# Fitting a minibinder to dihydroneopterin aldolase

The surface this binder covers lies mostly along two helices of dihydroneopterin aldolase from a Verrucomicrobiota bacterium. It mixes aromatic, small polar and charged side chains, with loops at its edges. The 65-residue binder meets it with two helices and their connecting loop.

Target sequence: MTDSAQPEIHIEQLRVMARIGVSAAERKRQQRLVLNITITPAGDLRDMKDSVERTVDYSLLCREVKSFIGRQSSKLLETLASELASHLLCKFHARRITVEIRKFVLRDAAYASVRVTHSAALD

Starting binder: MSIIARQVAQYVKLIRRFGKGGRKNTFEFFLDSLKEVVNEIKDPELKKIGEEYIKIFDEELKKLQ

All structures and binding effects here come from computer prediction, not laboratory measurement. Each mutant carries one substitution in the binder and is compared with the reference, the best design so far.

## 1. K to Q at position 20

Binder K20, in the first helix, has no steady contact with the target. For the glutamine variant, the predicted strength of binding persists. Q20 finds no partner either, and the starting design remains the reference.

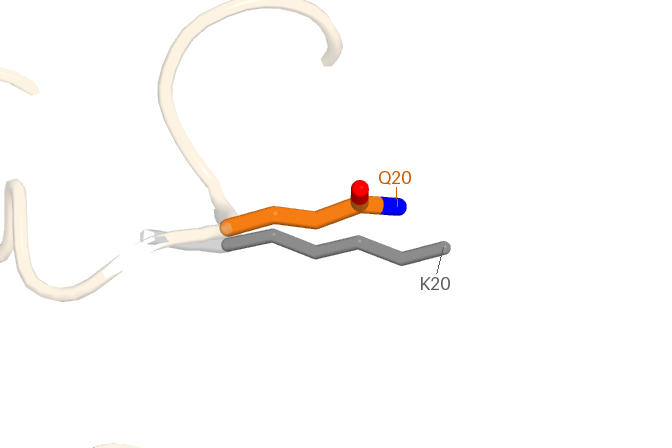
K to Q at position 20, with the old side chain gray and the new one orange; target residues, blue in close-ups, are too distant to appear. In every panel, a dashed line is a polar contact in that particular model; the text counts only contacts that most of the models share.

## 2. L to M at position 14

Binder L14, in the first helix, rests against target S86. The binder bearing methionine is predicted to stick worse than the reference. M14 reaches target C90 as well as S86, so shape may matter more here than extra reach.

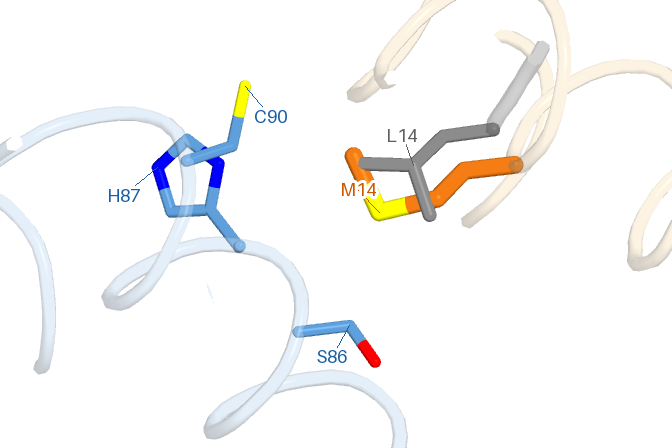
L to M at position 14, beside target S86, H87 and C90.

## 3. F to D at position 30

From the second helix, binder F30 presses against target F68 and H87. With aspartate, the modelled complex seems far more loosely bound. No reliable binding arrangement emerges, plausibly because a charge that prefers water replaces a ring suited to these aromatic neighbours.

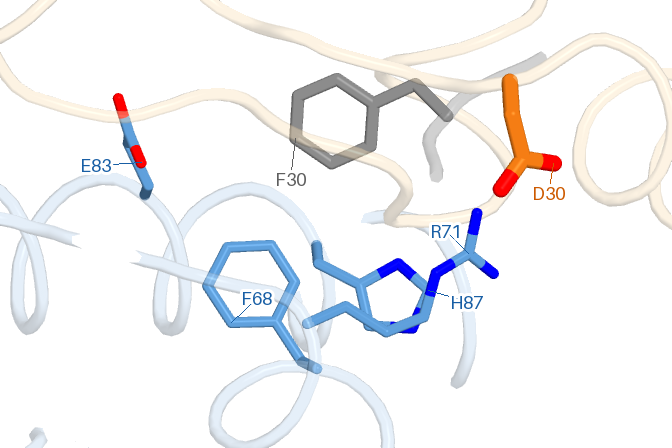
F to D at position 30, overlaid on the reference pose near target F68, R71, E83 and H87.

## 4. F to A at position 18

Binder F18, late in the first helix, lies against target E83. For the alanine variant, the predicted strength of binding grows greatly, and this mutant becomes the reference.

A18 has no steady target contact. Removing a bulky, oily ring may leave the target's carboxylate freer to meet water and polar partners.

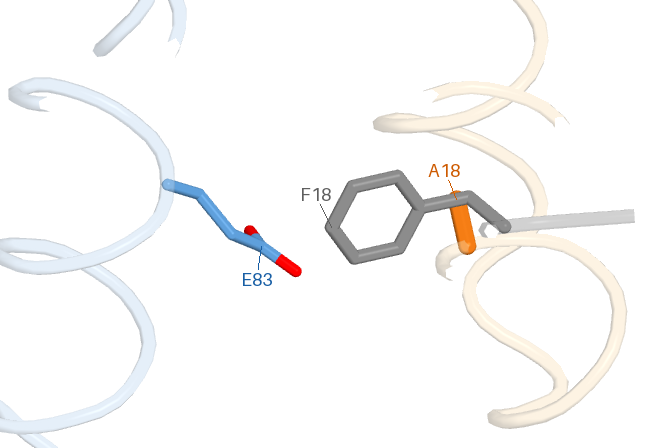
F to A at position 18, beside target E83.

## 5. I to R at position 3

Near the binder's N-terminus, I3 touches H93 in a target loop. The binder bearing arginine is expected to stick as well as the reference. R3 preserves that contact, perhaps through the hydrocarbon part of its side chain. The reference keeps I3.

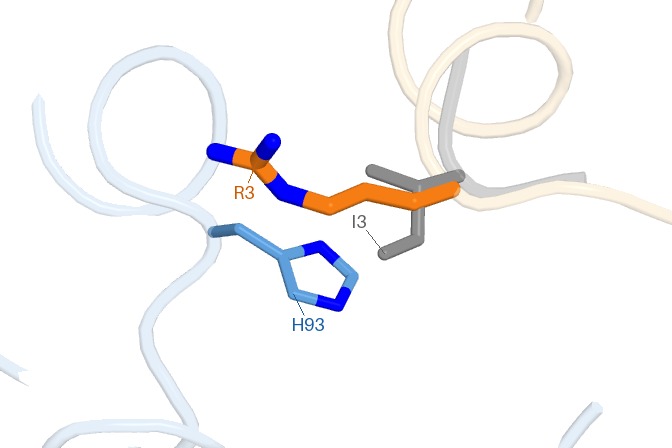
I to R at position 3, beside target H93.

## 6. R to F at position 23

R23, in the binder's loop, forms a hydrogen bond with target S74 and a salt bridge with target E83. With phenylalanine, the computed complex seems more loosely bound. The ring only grazes E83 and replaces neither polar interaction, which probably explains the loss.

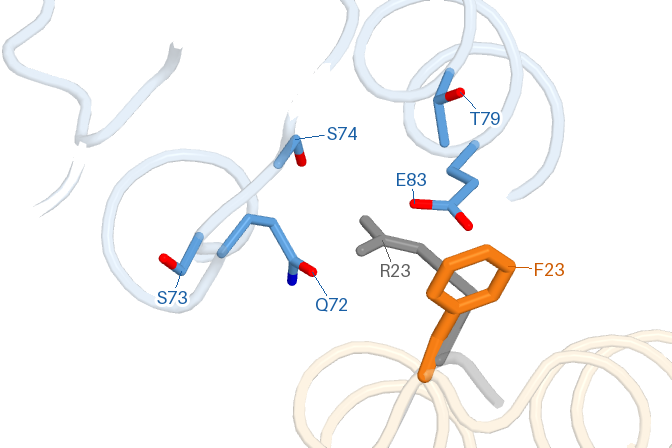
R to F at position 23, near target S74, T79 and E83.

## 7. L to K at position 14

Lysine replaces the binder leucine that sits against target S86. For this variant, the predicted strength of binding shrinks sharply. K14 still touches S86 and even hydrogen-bonds to it, but that may not repay the cost of partly burying a charge.

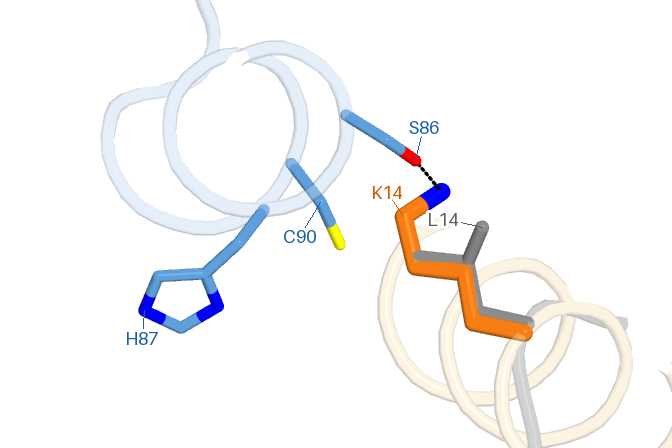
L to K at position 14, beside target S86, H87 and C90.

## 8. E to R at position 28

Binder E28, in the second helix, only brushes target R71. The binder bearing arginine is predicted to hold about as well as the reference, which stays unchanged. R28 is just as peripheral, probably too loosely engaged for the charge reversal to matter.

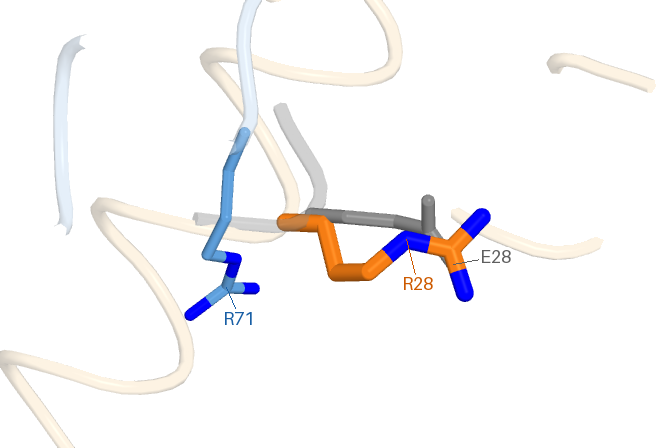
E to R at position 28, beside target R71.

## 9. R to Y at position 23

Tyrosine replaces the binder arginine that links target S74 and E83. With this substitution, the modelled complex seems less tightly bound. Y23 makes only glancing contact with E83. Its hydroxyl apparently cannot stand in for a positive charge facing an acidic partner.

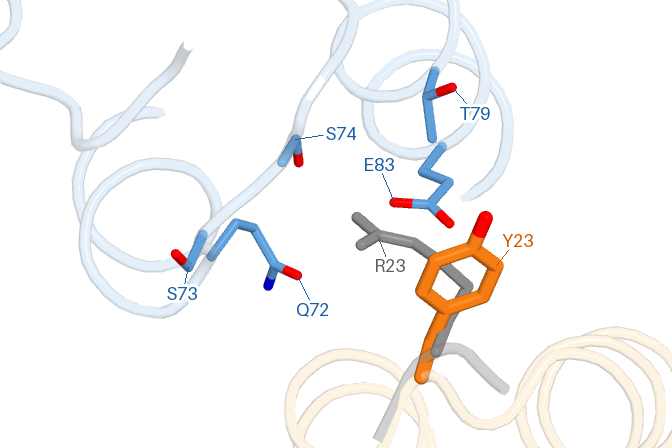
R to Y at position 23, near target S74, T79 and E83.

## 10. R to Q at position 6

In the reference, R6 of the binder's first helix has no lasting target contact. For the glutamine variant, the computed strength of binding holds steady. Q6 skims target H93, seemingly too lightly to help, and R6 stays.

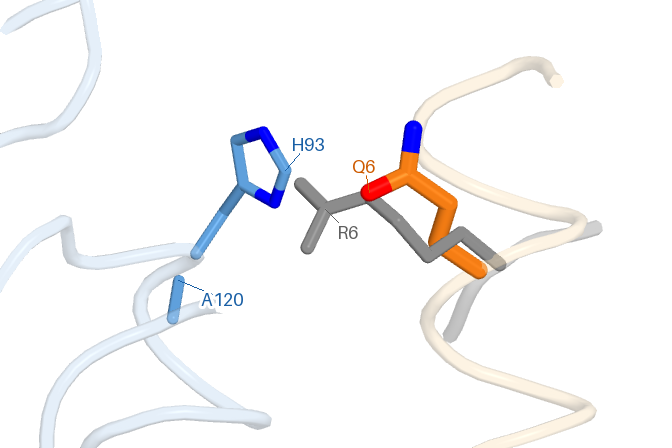
R to Q at position 6, near target H93 and A120.

## 11. L to E at position 14

This substitution puts a negative charge where binder L14 meets target S86. The binder bearing glutamate is expected to stick worse than the reference.

E14 still touches S86, but binder Q7 no longer nestles against target C90. The charge may be poorly accommodated, disturbing the fit further along the helix.

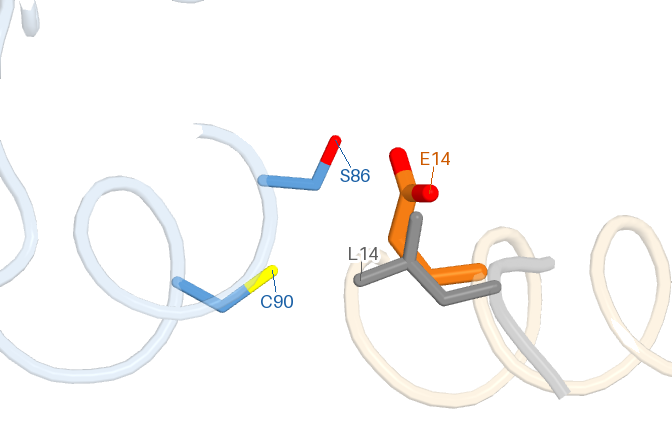
L to E at position 14, beside target S86 and C90.

## 12. L to V at position 14

Valine is nonpolar like binder L14, which contacts target S86, but is shorter and branches nearer the backbone. With valine, the predicted complex seems much more loosely bound.

V14 touches target C90 instead. Binder Q7 loses its packing against C90, and binder Y11 loses both its hydrogen bond and its packing with target H87, while binder T26 gains contact with target F68. This suggests that leucine's shape helps seat the whole first helix.

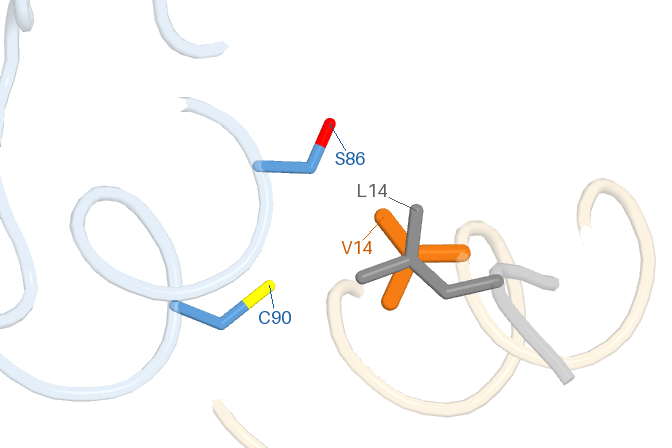
L to V at position 14, beside target S86 and C90.

## 13. F to K at position 29

Binder F29, in the second helix, nests among target S67, F68, R71 and H87. For the lysine variant, the predicted strength of binding falls steeply.

K29 keeps the F68 contact and forms a salt bridge with target E64, while binder N25 gains a hydrogen bond to the backbone of target R71. These polar additions apparently cannot replace the ring's broad packing.

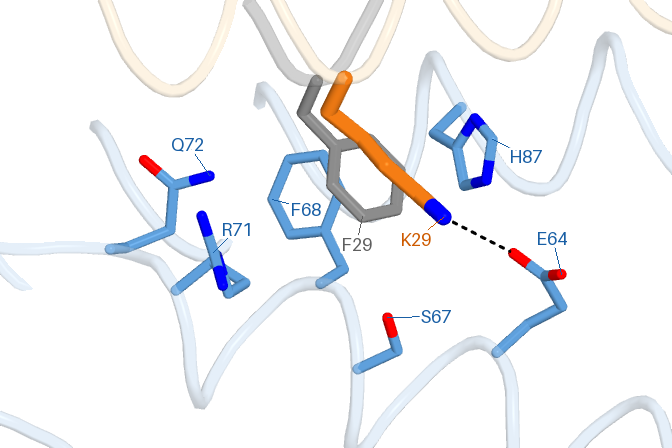
F to K at position 29, among target E64, S67, F68, R71 and H87.

## 14. Q to R at position 7

Binder Q7, in the first helix, touches target C90 and H93 and hydrogen-bonds to the C90 backbone. The binder bearing arginine is predicted to stick less well than the reference. R7 retains only the packing against C90, suggesting that glutamine has the length and geometry the backbone bond needs.

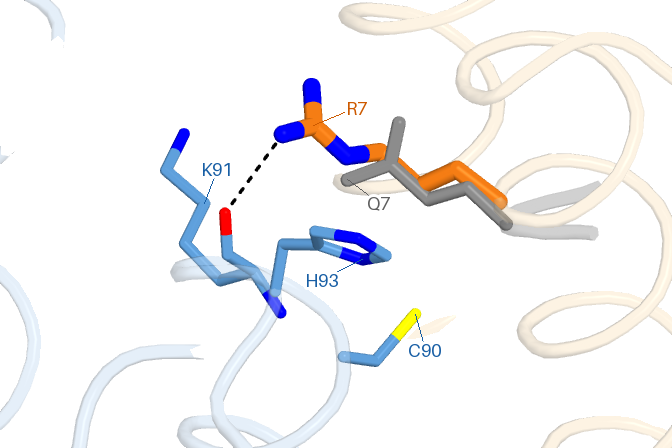
Q to R at position 7, near target C90, K91 and H93.

## 15. T to S at position 26

Early in the second helix, binder T26 hydrogen-bonds to target Q72 and E83 and also leans on E83. With serine, the modelled complex seems more tightly bound, making this mutant the new reference.

S26 keeps both hydrogen bonds but gives up the packing. Binder R23 and F30 now settle against E83, and F30 leaves target H87. Dropping threonine's methyl group may let these neighbours close in.

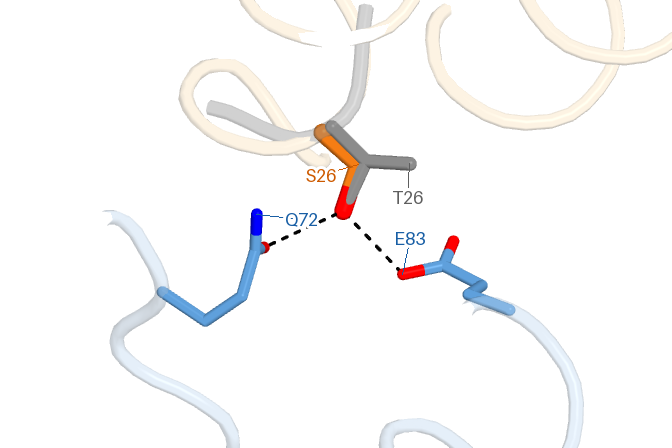
T to S at position 26, beside target Q72 and E83.

## 16. G to A at position 19

Binder G19, near the end of the first helix, makes no steady target contact. For the alanine variant, the expected strength of binding persists. A19 also stays clear of the target, and the reference keeps glycine.

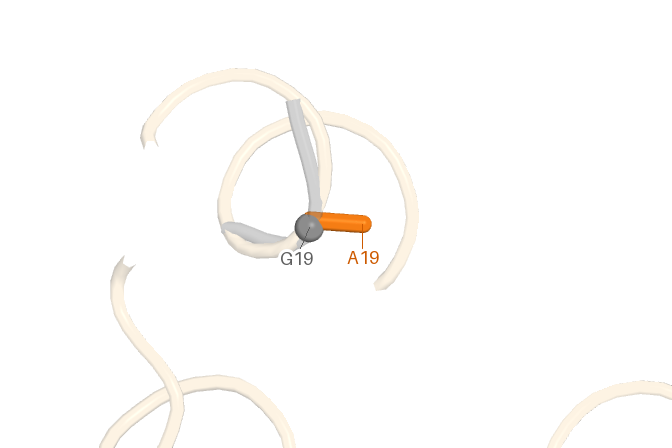
G to A at position 19, with no target residue close enough to draw.

## 17. I to S at position 15

Binder I15, in the first helix, has no consistent partner on the target. The binder bearing serine is predicted to stick far worse than the reference, and its placement becomes uncertain. Target contacts do not explain this. Isoleucine may support the binder's own hydrophobic core.

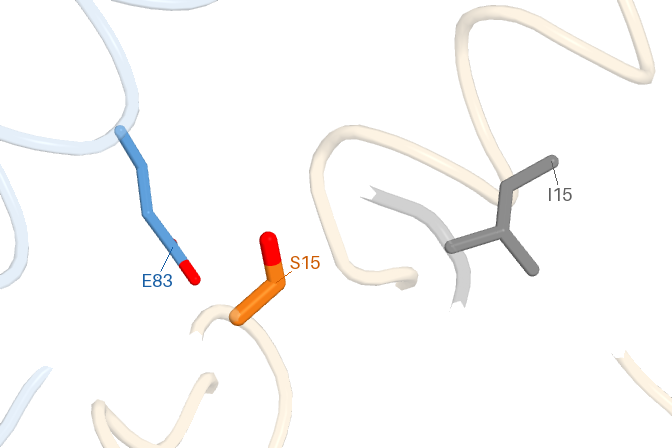
I to S at position 15, overlaid on the reference pose near target E83.

## 18. K to Q at position 20

This substitution returns in a binder carrying A18 and S26, where K20 still lacks a steady target contact. With glutamine, the computed complex seems just as tightly bound. Q20 again engages nothing on the target, and K20 stays.

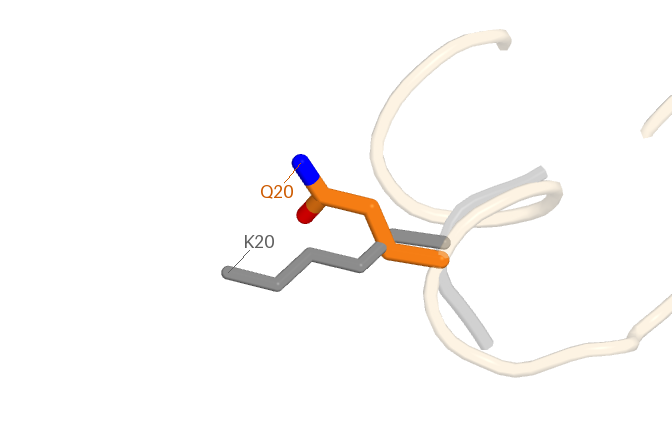
K to Q at position 20, with no target residue near enough to show.

## 19. E to T at position 28

Threonine removes the charge of binder E28, which lightly touches target R71. For this variant, the predicted strength of binding is about the same. T28 also just brushes R71, consistent with a tolerant edge position, and the reference keeps E28.

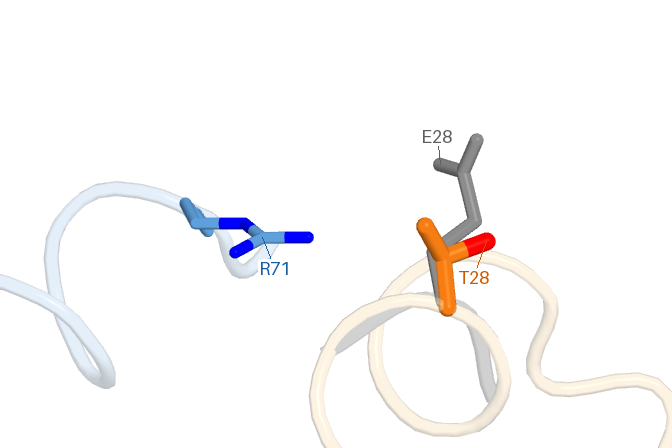
E to T at position 28, beside target R71.

## The resulting design

The best design carries two substitutions, F to A at position 18 and T to S at position 26. It is predicted to bind far better than the starting binder, with a confidently modelled interface.

Final binder: MSIIARQVAQYVKLIRRAGKGGRKNSFEFFLDSLKEVVNEIKDPELKKIGEEYIKIFDEELKKLQ

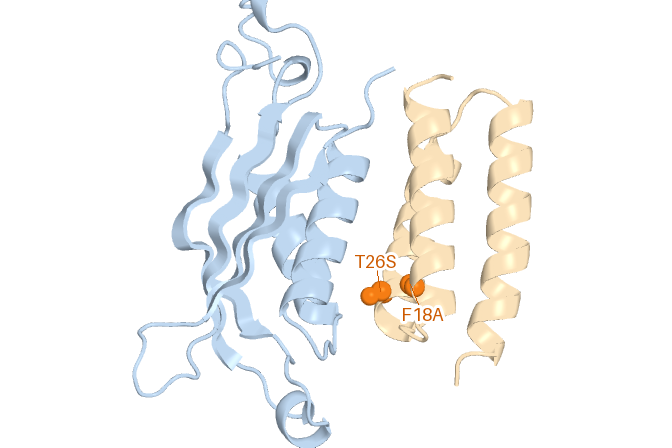
The final complex, with the target pale blue, the binder pale orange and the substituted side chains, A18 and S26, as orange spheres.

## What this target wants from a binder

The predictions favor phenylalanines at binder positions 29 and 30, against target F68, over the charged replacements tried. Along the first helix, they favor glutamine at 7 for the backbone of target C90, and leucine at 14 against target S86, where longer, shorter and charged alternatives all fare worse. Binder I15 is worth keeping despite lacking a steady target contact.

Around target E83, the preference is for polar partners with room to fit: arginine at binder position 23, serine at 26 and a small alanine nearby at 18. Aromatic rings at 18 or 23 are disfavored.

Binder Y11 hydrogen-bonds to target H87, and binder R6, D32 and E36 form salt bridges with target D123, R71 and K91 in the final model, though no mutant isolates those bonds. The substitutions tried at binder positions 3, 6, 19, 20 and 28 make little predicted difference. Above all, the predictions argue against trading well-fitted nonpolar packing for an extra hydrogen bond or salt bridge.